# Designing a minibinder for a Flavobacteriales carrier domain

The target is a carrier domain-containing protein from a Flavobacteriales bacterium, and the sequence shown may be just one domain of it. Nothing here has been assayed: all structures and effects on binding are a model's predictions.

Target sequence: MSLNEVTLRERVRAALAPRLAEMGLTQADVGDGMSLTQSGVLDSFALMELIGGLEQALGVELDFEAIEPERITTVKGLASAFAQALAA

Starting minibinder, 93 residues: SEARRLRRELLRVIRRLERVTDLARAMFPFFSRKSQRRVKRFFFFKELVSEEIRRKLRNPRGVSPEEWEYWIERIEDFIEQKIEVIEEDEEEQ

This is the structural model for those sequences.
Amino acid sequence: MSLNEVTLRERVRAALAPRLAEMGLTQADVGDGMSLTQSGVLDSFALMELIGGLEQALGVELDFEAIEPERITTVKGLASAFAQALAA
Amino acid sequence: SEARRLRRELLRVIRRLERVTDLARAMFPFFSRKSQRRVKRFFFFKELVSEEIRRKLRNPRGVSPEEWEYWIERIEDFIEQKIEVIEEDEEEQ
């Protein structure tokens, strides 16, 4: 499977699925640019755990010194950050 | 009251988080490169957690005792993770 940004958005959405189910939401309720933290889908610790799981699954670590918080609170931003990390 | 007690305990835990963070910041140049990466992750999430807690403290009426307890426990675990990074760096050096 290609690890392009489309695939990475799918991986992020798959990681969100258990939480969305708990809330009675579907993938369609979560826009690619929607803030996962401001919407209440994830709190800060849940976001940290989601990112850690993605790092482990993808075999890469994000460089948090280079990442602005607002960037990694969306599906689009997370996929972009991981795409960048994988390309390095 | 129980809400007041829990908020006071949360503030105590937050102050402890700040002190551990300050220690890690002072030690940062001396960490191995591996440990520096782990600690940068900690600094990043500490800022997100702090911002979220400040919002809850500004509007506490919607926060249940169970939610205050959740934050206290999660922050205590977060502090312990930071301490483990520091201890592991010392062992590797």

The site on the target combines hydrophobic residues, including helical Phe45 and Met48 and loop residues Phe64 and Ile67, with polar Ser44 and acidic Asp43, Glu49, Glu55 and Glu65. The binder meets it with helices 2 and 3.

Each mutant is compared with the working design, the best so far, which is initially the starting sequence. Replacements always refer to the binder.

## F44W/E52P

What happens when helix 2 takes a larger ring at 44 and a proline at 52?

Result: Predicted binding is sharply reduced, and no reliable pose emerges. Binder Phe44 normally rests against target Phe64, Ile67, Glu68, Pro69 and Ile72, while binder Glu52 touches target Asp43 and hydrogen-bonds to Ser44. Tryptophan may crowd the first patch; proline cannot make those bonds and tends to disrupt helices. Either could be responsible.

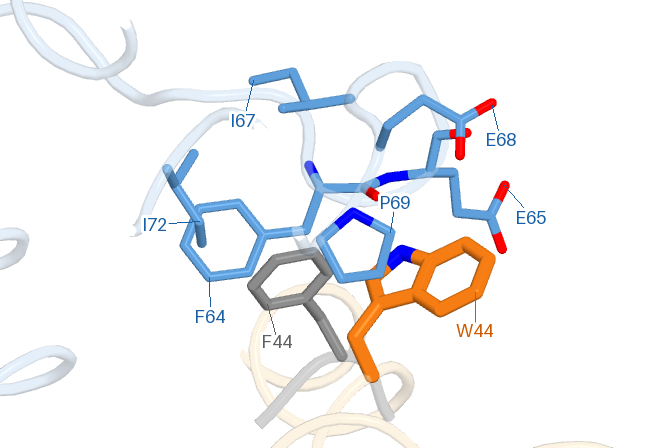
F44W is shown with the old side chain gray, the new one orange, and target residues including Phe64, Pro69 and Ile72 blue. Only one of the repeated predictions is pictured each time, with dashes for its possible hydrogen bonds; some don't hold up in repeat predictions, and the text doesn't count them.

## F45A

Can alanine stand in for the binder's Phe45 on helix 2?

Result: The replacement is computed to be strongly unfavorable. The ring lies against target Met48, Ile51 and Phe64, whereas alanine reaches only Met48. The pose shifts, and binder Phe78 loses touch with target Met48. This patch probably needs more hydrophobic bulk than a methyl group supplies.

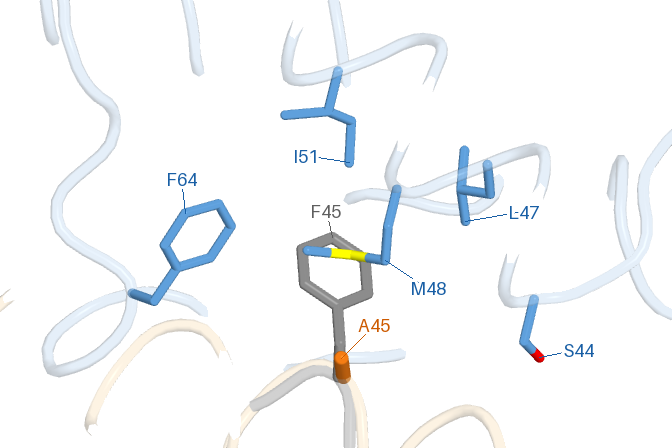
F45A appears with target Met48, Ile51 and Phe64.

## E52R

What does reversing the charge at binder position 52 do?

Result: Predicted binding falls steeply, leaving the pose uncertain. Glu52 accepts hydrogen bonds from the backbone and side chain of target Ser44. Arginine is a donor, so it likely cannot take over that role, even with the target's acidic Asp43 nearby.

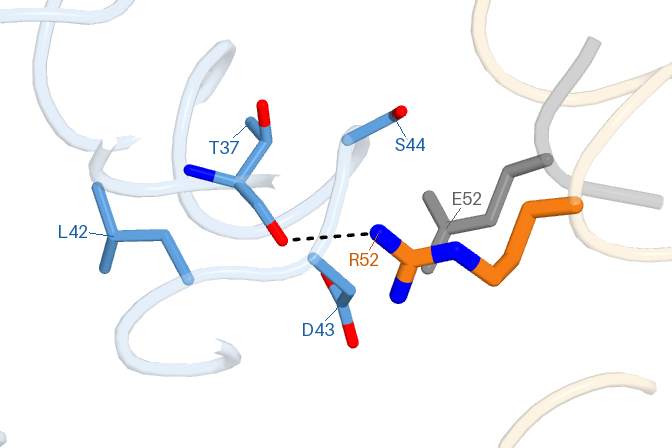
E52R is drawn beside target Asp43 and Ser44.

## F44G

How does the binder fare with no side chain at 44?

Result: This mutant is computed to be highly unfavorable and cannot be placed with confidence. Glycine removes the ring covering the target from Phe64 to Ile72. Lost hydrophobic contact and a more flexible helix are both plausible causes.

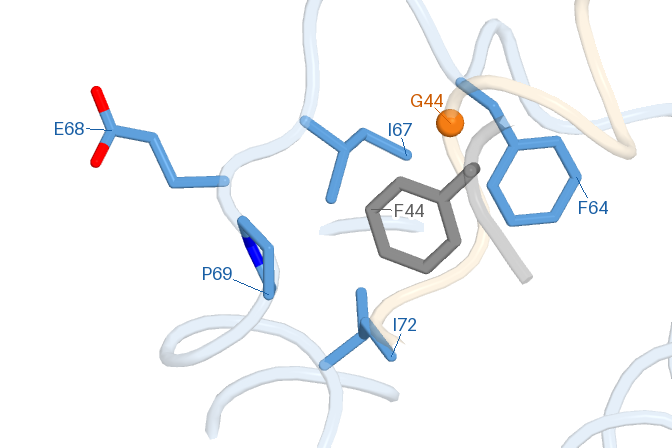
F44G is laid onto the earlier design's pose near target Phe64, Ile67, Pro69 and Ile72.

## E52N/Y70M/F78Y

What follows from an amide at 52, with methionine and tyrosine on helix 3?

Result: Predicted binding is greatly reduced, with no dependable pose. The mutant gives up the carboxylate facing target Ser44 and the hydroxyl with which binder Tyr70 can bond to target Asp43. It also adds a hydroxyl where binder Phe78 meets target Phe45 and Met48. These effects cannot be separated.

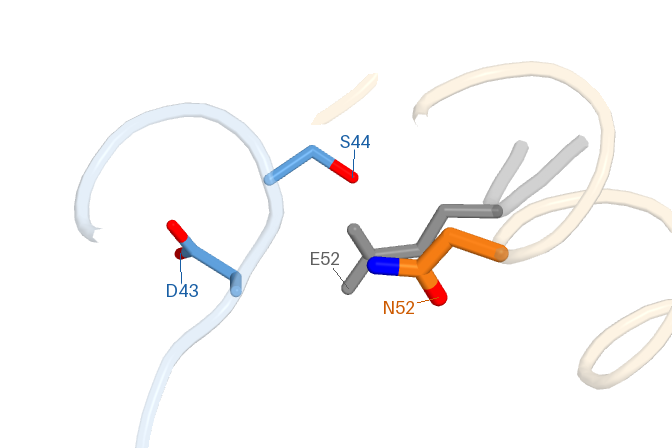
E52N is shown with target Asp43 and Ser44.

## F45M/V49L

How do methionine and leucine serve at these adjacent turns of helix 2?

Result: The pair is computed to be unfavorable. Binder Met45 touches target Phe45 and Met48 but misses the ring's other partners, Ile51 and Phe64. Binder Leu49, like valine, meets target Phe45. Target Met48 gains binder Phe44 and Leu48 as neighbors and loses Phe78. The rearranged packing apparently fits less well.

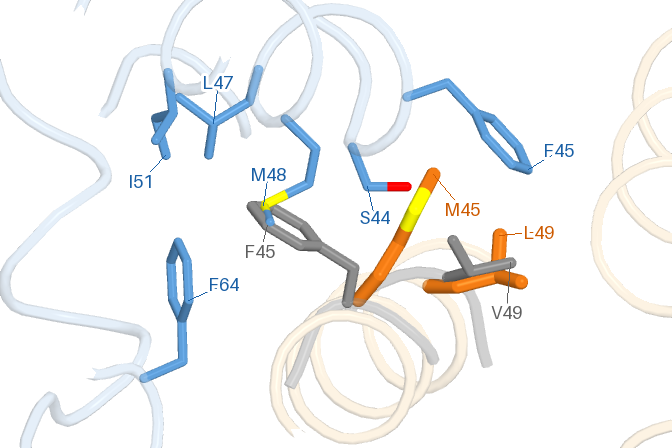
F45M and V49L appear with target Phe45, Met48, Ile51 and Phe64.

## F44H/E52Y/R74Y

What if histidine and tyrosines occupy these positions on helices 2 and 3?

Result: A large reduction in binding is predicted, and the pose is unresolved. Histidine brings polarity to the target's Phe64 patch, Tyr52 removes the acid facing target Ser44, and Tyr74 cannot keep arginine's salt bridge to target Glu49. Any of these may contribute.

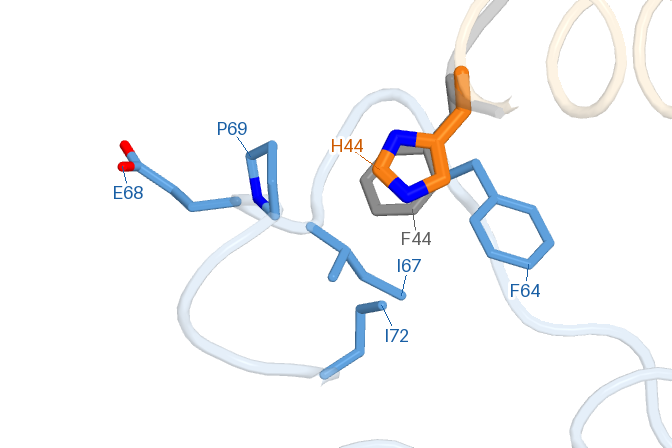
F44H is overlaid on the earlier design's pose beside target Phe64, Ile67 and Pro69.

## K40A/E52D

What comes of shortening the side chains at 40 and 52 on helix 2?

Result: Predicted binding is improved, and this mutant becomes the working design. Binder Ala40 still touches target Glu65, while binder Arg33 supplies a salt bridge in place of lysine's. Binder Asp52 keeps the hydrogen bonds to target Ser44 but no longer presses against Asp43, perhaps easing repulsion between acids. Binder Leu48 loses its backbone bond to target Ser44. Neither replacement can be credited alone.

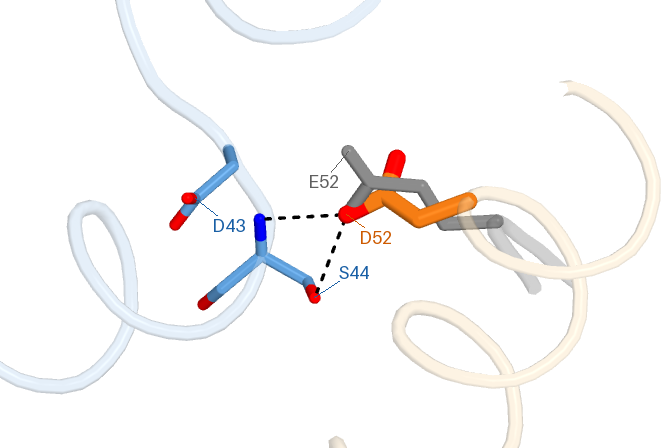
E52D is drawn with target Asp43 and Ser44.

## S50R/D52N/R74K

What happens with arginine at 50 and close chemical relatives at 52 and 74?

Result: Predicted binding drops markedly. Binder position 50 makes no lasting contact before or after, and Lys74 preserves arginine's packing on target Phe45 and salt bridge to Glu49. Binder Asn52 bonds to the side chain of target Ser44 but loses its backbone. That makes the missing carboxylate the likeliest cause, though it is not isolated.

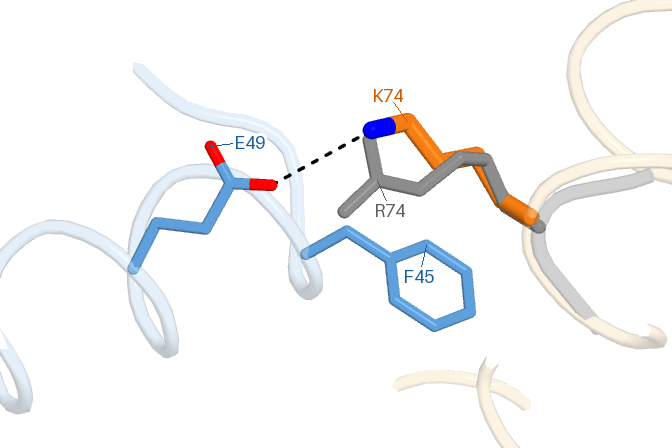
R74K is shown with target Phe45 and Glu49.

## F28H/A40Y/V49T

How do polar groups at 28 on helix 1, and at 40 and 49 on helix 2, affect the fit?

Result: The combination is computed to be very unfavorable, and no trustworthy pose forms. Binder Phe28 only grazes target Glu65, while Ala40 sits against it, so Tyr40 may lack room. Threonine adds a hydroxyl where binder Val49 meets the ring of target Phe45, which could also be costly.

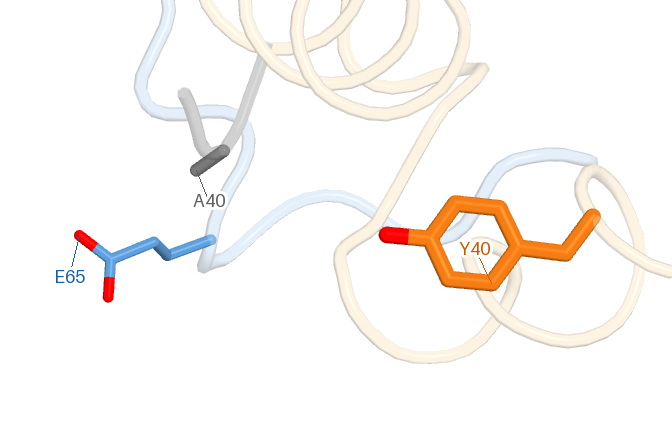
A40Y is laid onto the earlier design's pose next to target Glu65.

## F44Y

What does adding a hydroxyl to binder Phe44 do?

Result: The replacement is computed to be favorable and joins the working design. Tyrosine keeps the ring's packing partners and adds hydrogen bonds to the target backbone at Glu68, Glu70 and Arg71. Binder Phe45 now also reaches target Ile72, and binder Leu48 reaches Thr73. The hydroxyl probably helps by satisfying backbone groups at the edge of a hydrophobic patch.

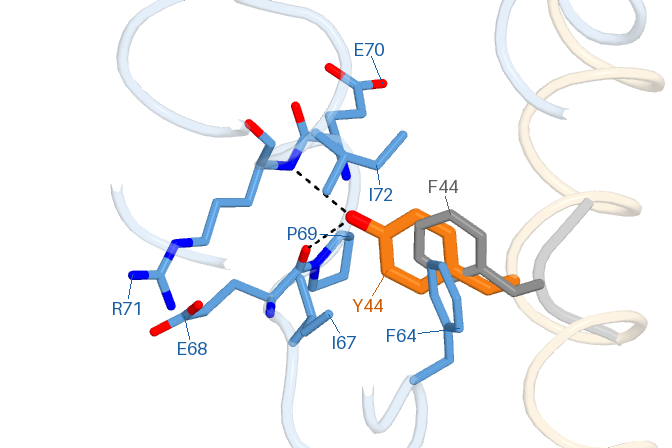
F44Y appears with target Phe64, Glu68, Glu70 and Arg71.

## Y44M/R55L/F78W

What if methionine and leucine enter helix 2, and tryptophan enters helix 3?

Result: Predicted binding is much reduced. Binder Met44 packs against the same target residues as tyrosine but loses the backbone bonds. Leu55 gives up arginine's faint contact with target Thr37 and Gln38, while Trp78 still meets target Phe45 and Met48. The lost bonds may matter, but the other replacements could share the blame.

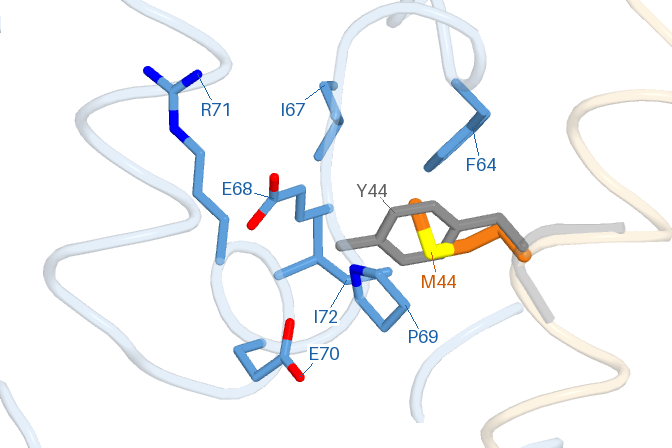
Y44M is drawn with target Phe64, Glu68, Glu70 and Arg71.

## L48F/D52E

How does helix 2 respond to larger side chains at 48 and 52?

Result: The pair is computed to be strongly unfavorable. Binder Phe48 adds target Leu47, Pro69 and Ile72 to leucine's contact with Thr73, and Glu52 again presses on target Asp43. Binder Tyr44 trades its bonds to the target backbone at Glu70 and Arg71 for bonding at Ile67. The added bulk may displace the tyrosine: more contact need not mean a better fit.

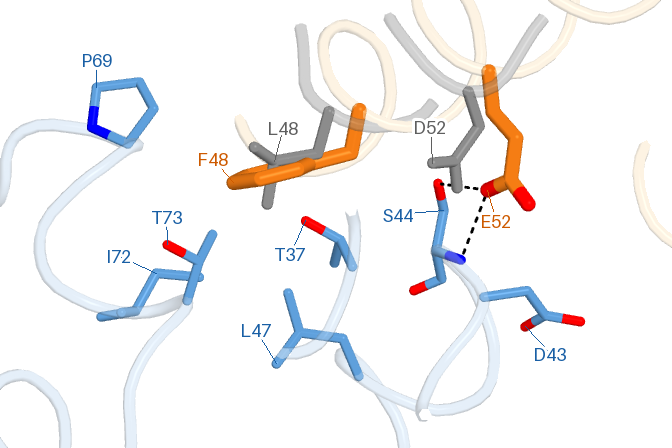
L48F and D52E are shown with target Asp43, Ser44, Leu47, Pro69 and Ile72.

## F28L/D52Q/F78N

What follows from leucine at 28 and amides at 52 and 78?

Result: Predicted binding declines severely, and the pose cannot be trusted. Binder Phe28 has little contact to lose. Gln52, however, removes the charge facing target Ser44, and Asn78 puts a small polar group where a ring covers target Phe45 and Met48. Both are plausible liabilities.

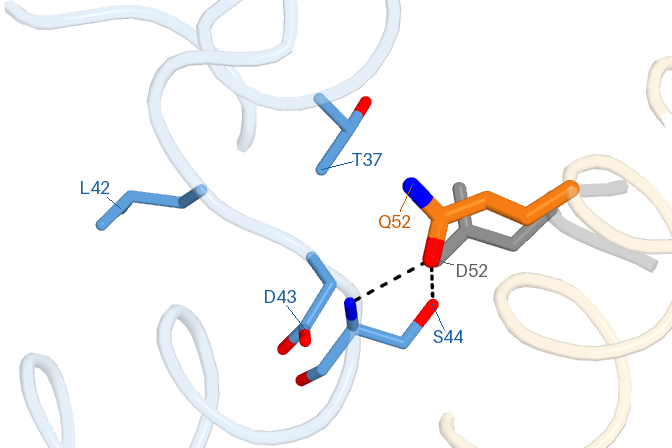
D52Q appears beside target Asp43 and Ser44.

## R41M/D52H/Y70K

What does redistributing charge across helices 2 and 3 do?

Result: This mutant is computed to be highly unfavorable, with no settled pose. Binder Met41 cannot make arginine's salt bridge to target Glu55, His52 replaces the acid at target Ser44, and Lys70 removes the ring lying on target Asp43. Their separate costs are unknown.

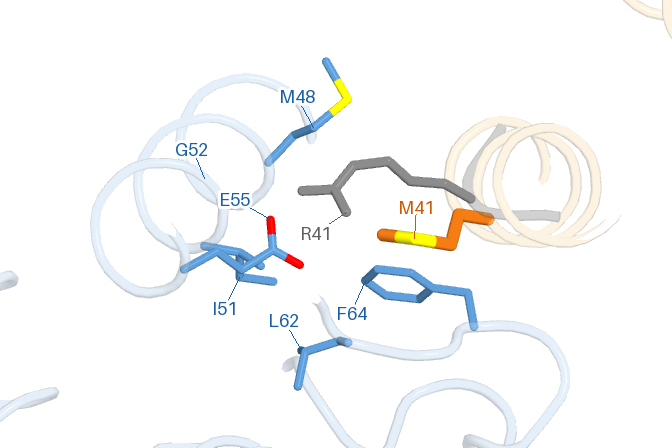
R41M is overlaid on the earlier design's pose near target Met48, Glu55 and Phe64.

## Y44G/F78R

Can glycine on helix 2 and arginine on helix 3 replace these aromatic residues?

Result: Predicted binding is heavily reduced, and the binder has no convincing placement. Gly44 forfeits tyrosine's packing and backbone bonds around target Pro69, echoing F44G. Arg78 also brings charge to the target's hydrophobic Phe45 and Met48.

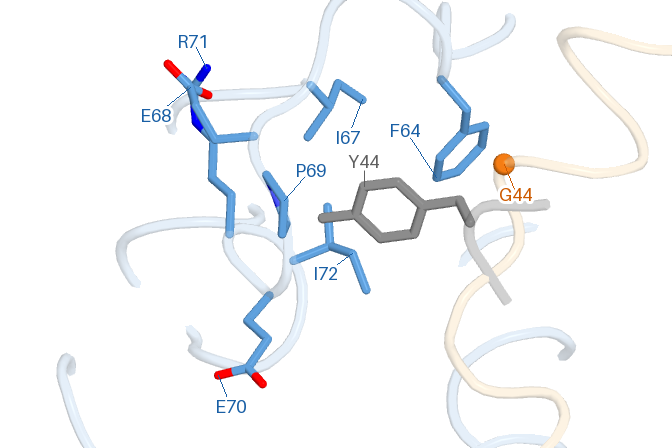
Y44G is laid onto the earlier design's pose beside target Phe64, Glu68, Pro69 and Arg71.

## R41M/D52E

What happens when methionine at 41 accompanies the longer acid at 52?

Result: A large loss of binding is predicted. Binder Met41 still touches target Phe64 but loses the salt bridge to Glu55. Binder Glu52 keeps the bonds to target Ser44 and returns to contact with Asp43. A lost attraction and renewed repulsion may act together.

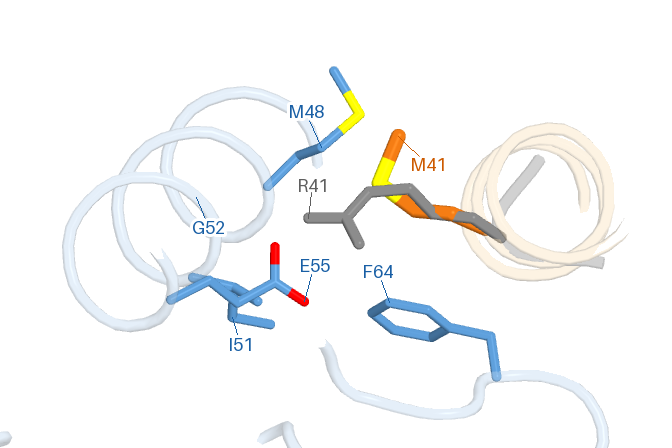
R41M is drawn with target Met48, Glu55 and Phe64.

## S32L/Y44V/F45L

How does the binder fare with leucine in a loop and aliphatic residues at 44 and 45 on helix 2?

Result: Predicted binding is improved, so these replacements enter the working design. Binder position 32 makes no steady contact either way. Val44 retains only target Phe64 and Pro69, losing tyrosine's hydrogen bonds. Leu45 keeps target Met48 but leaves Leu47, Ile51, Phe64 and Ile72 for Ser44 and Phe45.

Elsewhere, binder Arg41 gains target Met48 as binder Phe78 loses it, binder Glu47 reaches target Pro69, and binder Leu48 moves from target Thr73 to Pro69. The smaller pair may let the helix settle differently, but the contacts do not clearly explain the gain or assign it to one replacement.

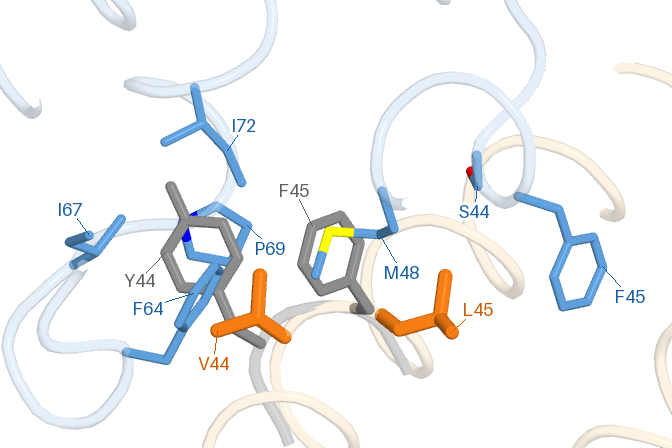
Y44V and F45L are shown with target Ser44, Phe45, Met48, Phe64 and Pro69.

## R41F/L48K

What if helix 2 takes a ring at 41 and a positive charge at 48?

Result: The pair is computed to be very unfavorable and yields no reliable pose. Binder Arg41 lies along target Met48 and Phe64 and pairs with Glu55, a salt bridge phenylalanine cannot make. Lys48 introduces charge where leucine packs against target Pro69. Either change could undermine the interface.

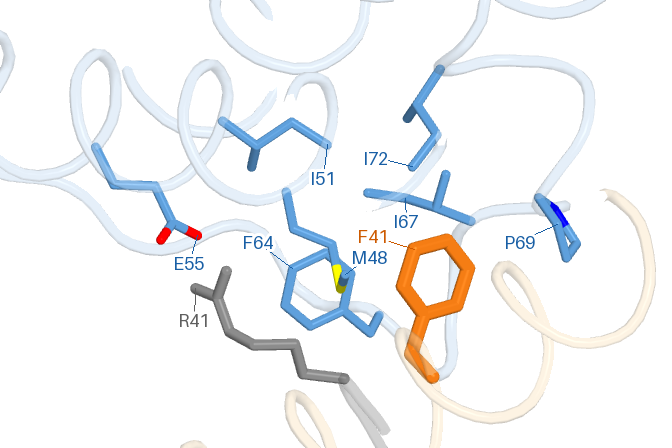
R41F appears with target Met48, Glu55 and Phe64.

## The final design

The best design carries S32L/K40A/F44V/F45L/E52D. Its predicted binding is greatly improved over the start, and its interface is modelled with confidence.

Final sequence: SEARRLRRELLRVIRRLERVTDLARAMFPFFLRKSQRRVARFFVLKELVSEDIRRKLRNPRGVSPEEWEYWIERIEDFIEQKIEVIEEDEEEQ

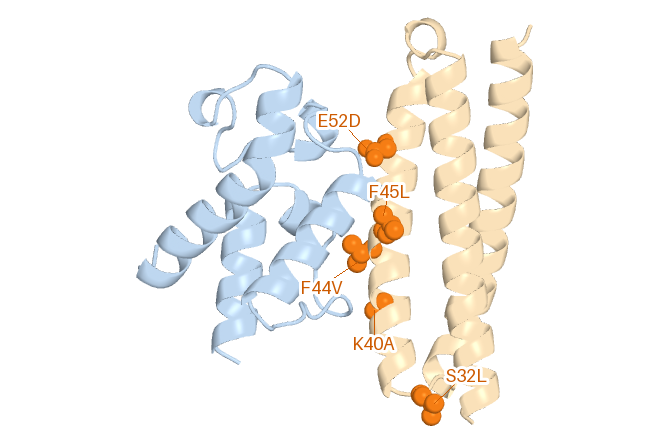
The final complex shows the target in pale blue, the binder in pale orange, and side chains that differ from the start as orange spheres.

## What this target wants from a binder

The predictions favor a short acid at binder position 52, hydrogen-bonded to the backbone and side chain of target Ser44. Glutamate makes those bonds too but lies against target Asp43. Every mutant without an acid here fares much worse, although only arginine is tested alone.

At binder positions 44 and 45, they favor hydrophobic side chains that fit together over target Phe64, Pro69, Met48 and Phe45. Tyrosine at 44 beats phenylalanine when 45 is phenylalanine, yet valine with leucine, alongside Leu32, does better still. Glycine at 44 and alanine at 45 are to be avoided.

Around this center, the favored design uses binder Leu48 against target Pro69, and binder Val49, Trp71, Ile75 and Phe78 against target Phe45. Binder Arg33, Arg41 and Arg74 pair with target Glu65, Glu55 and Glu49, respectively, while binder Tyr70 bonds to target Asp43 and Ala40 fits against target Phe64 and Glu65. With weaker support, since the evidence comes from combined replacements, the predictions argue against removing Arg41's charge, adding bulk at 40 or 48, or placing polar groups at 49 and 78.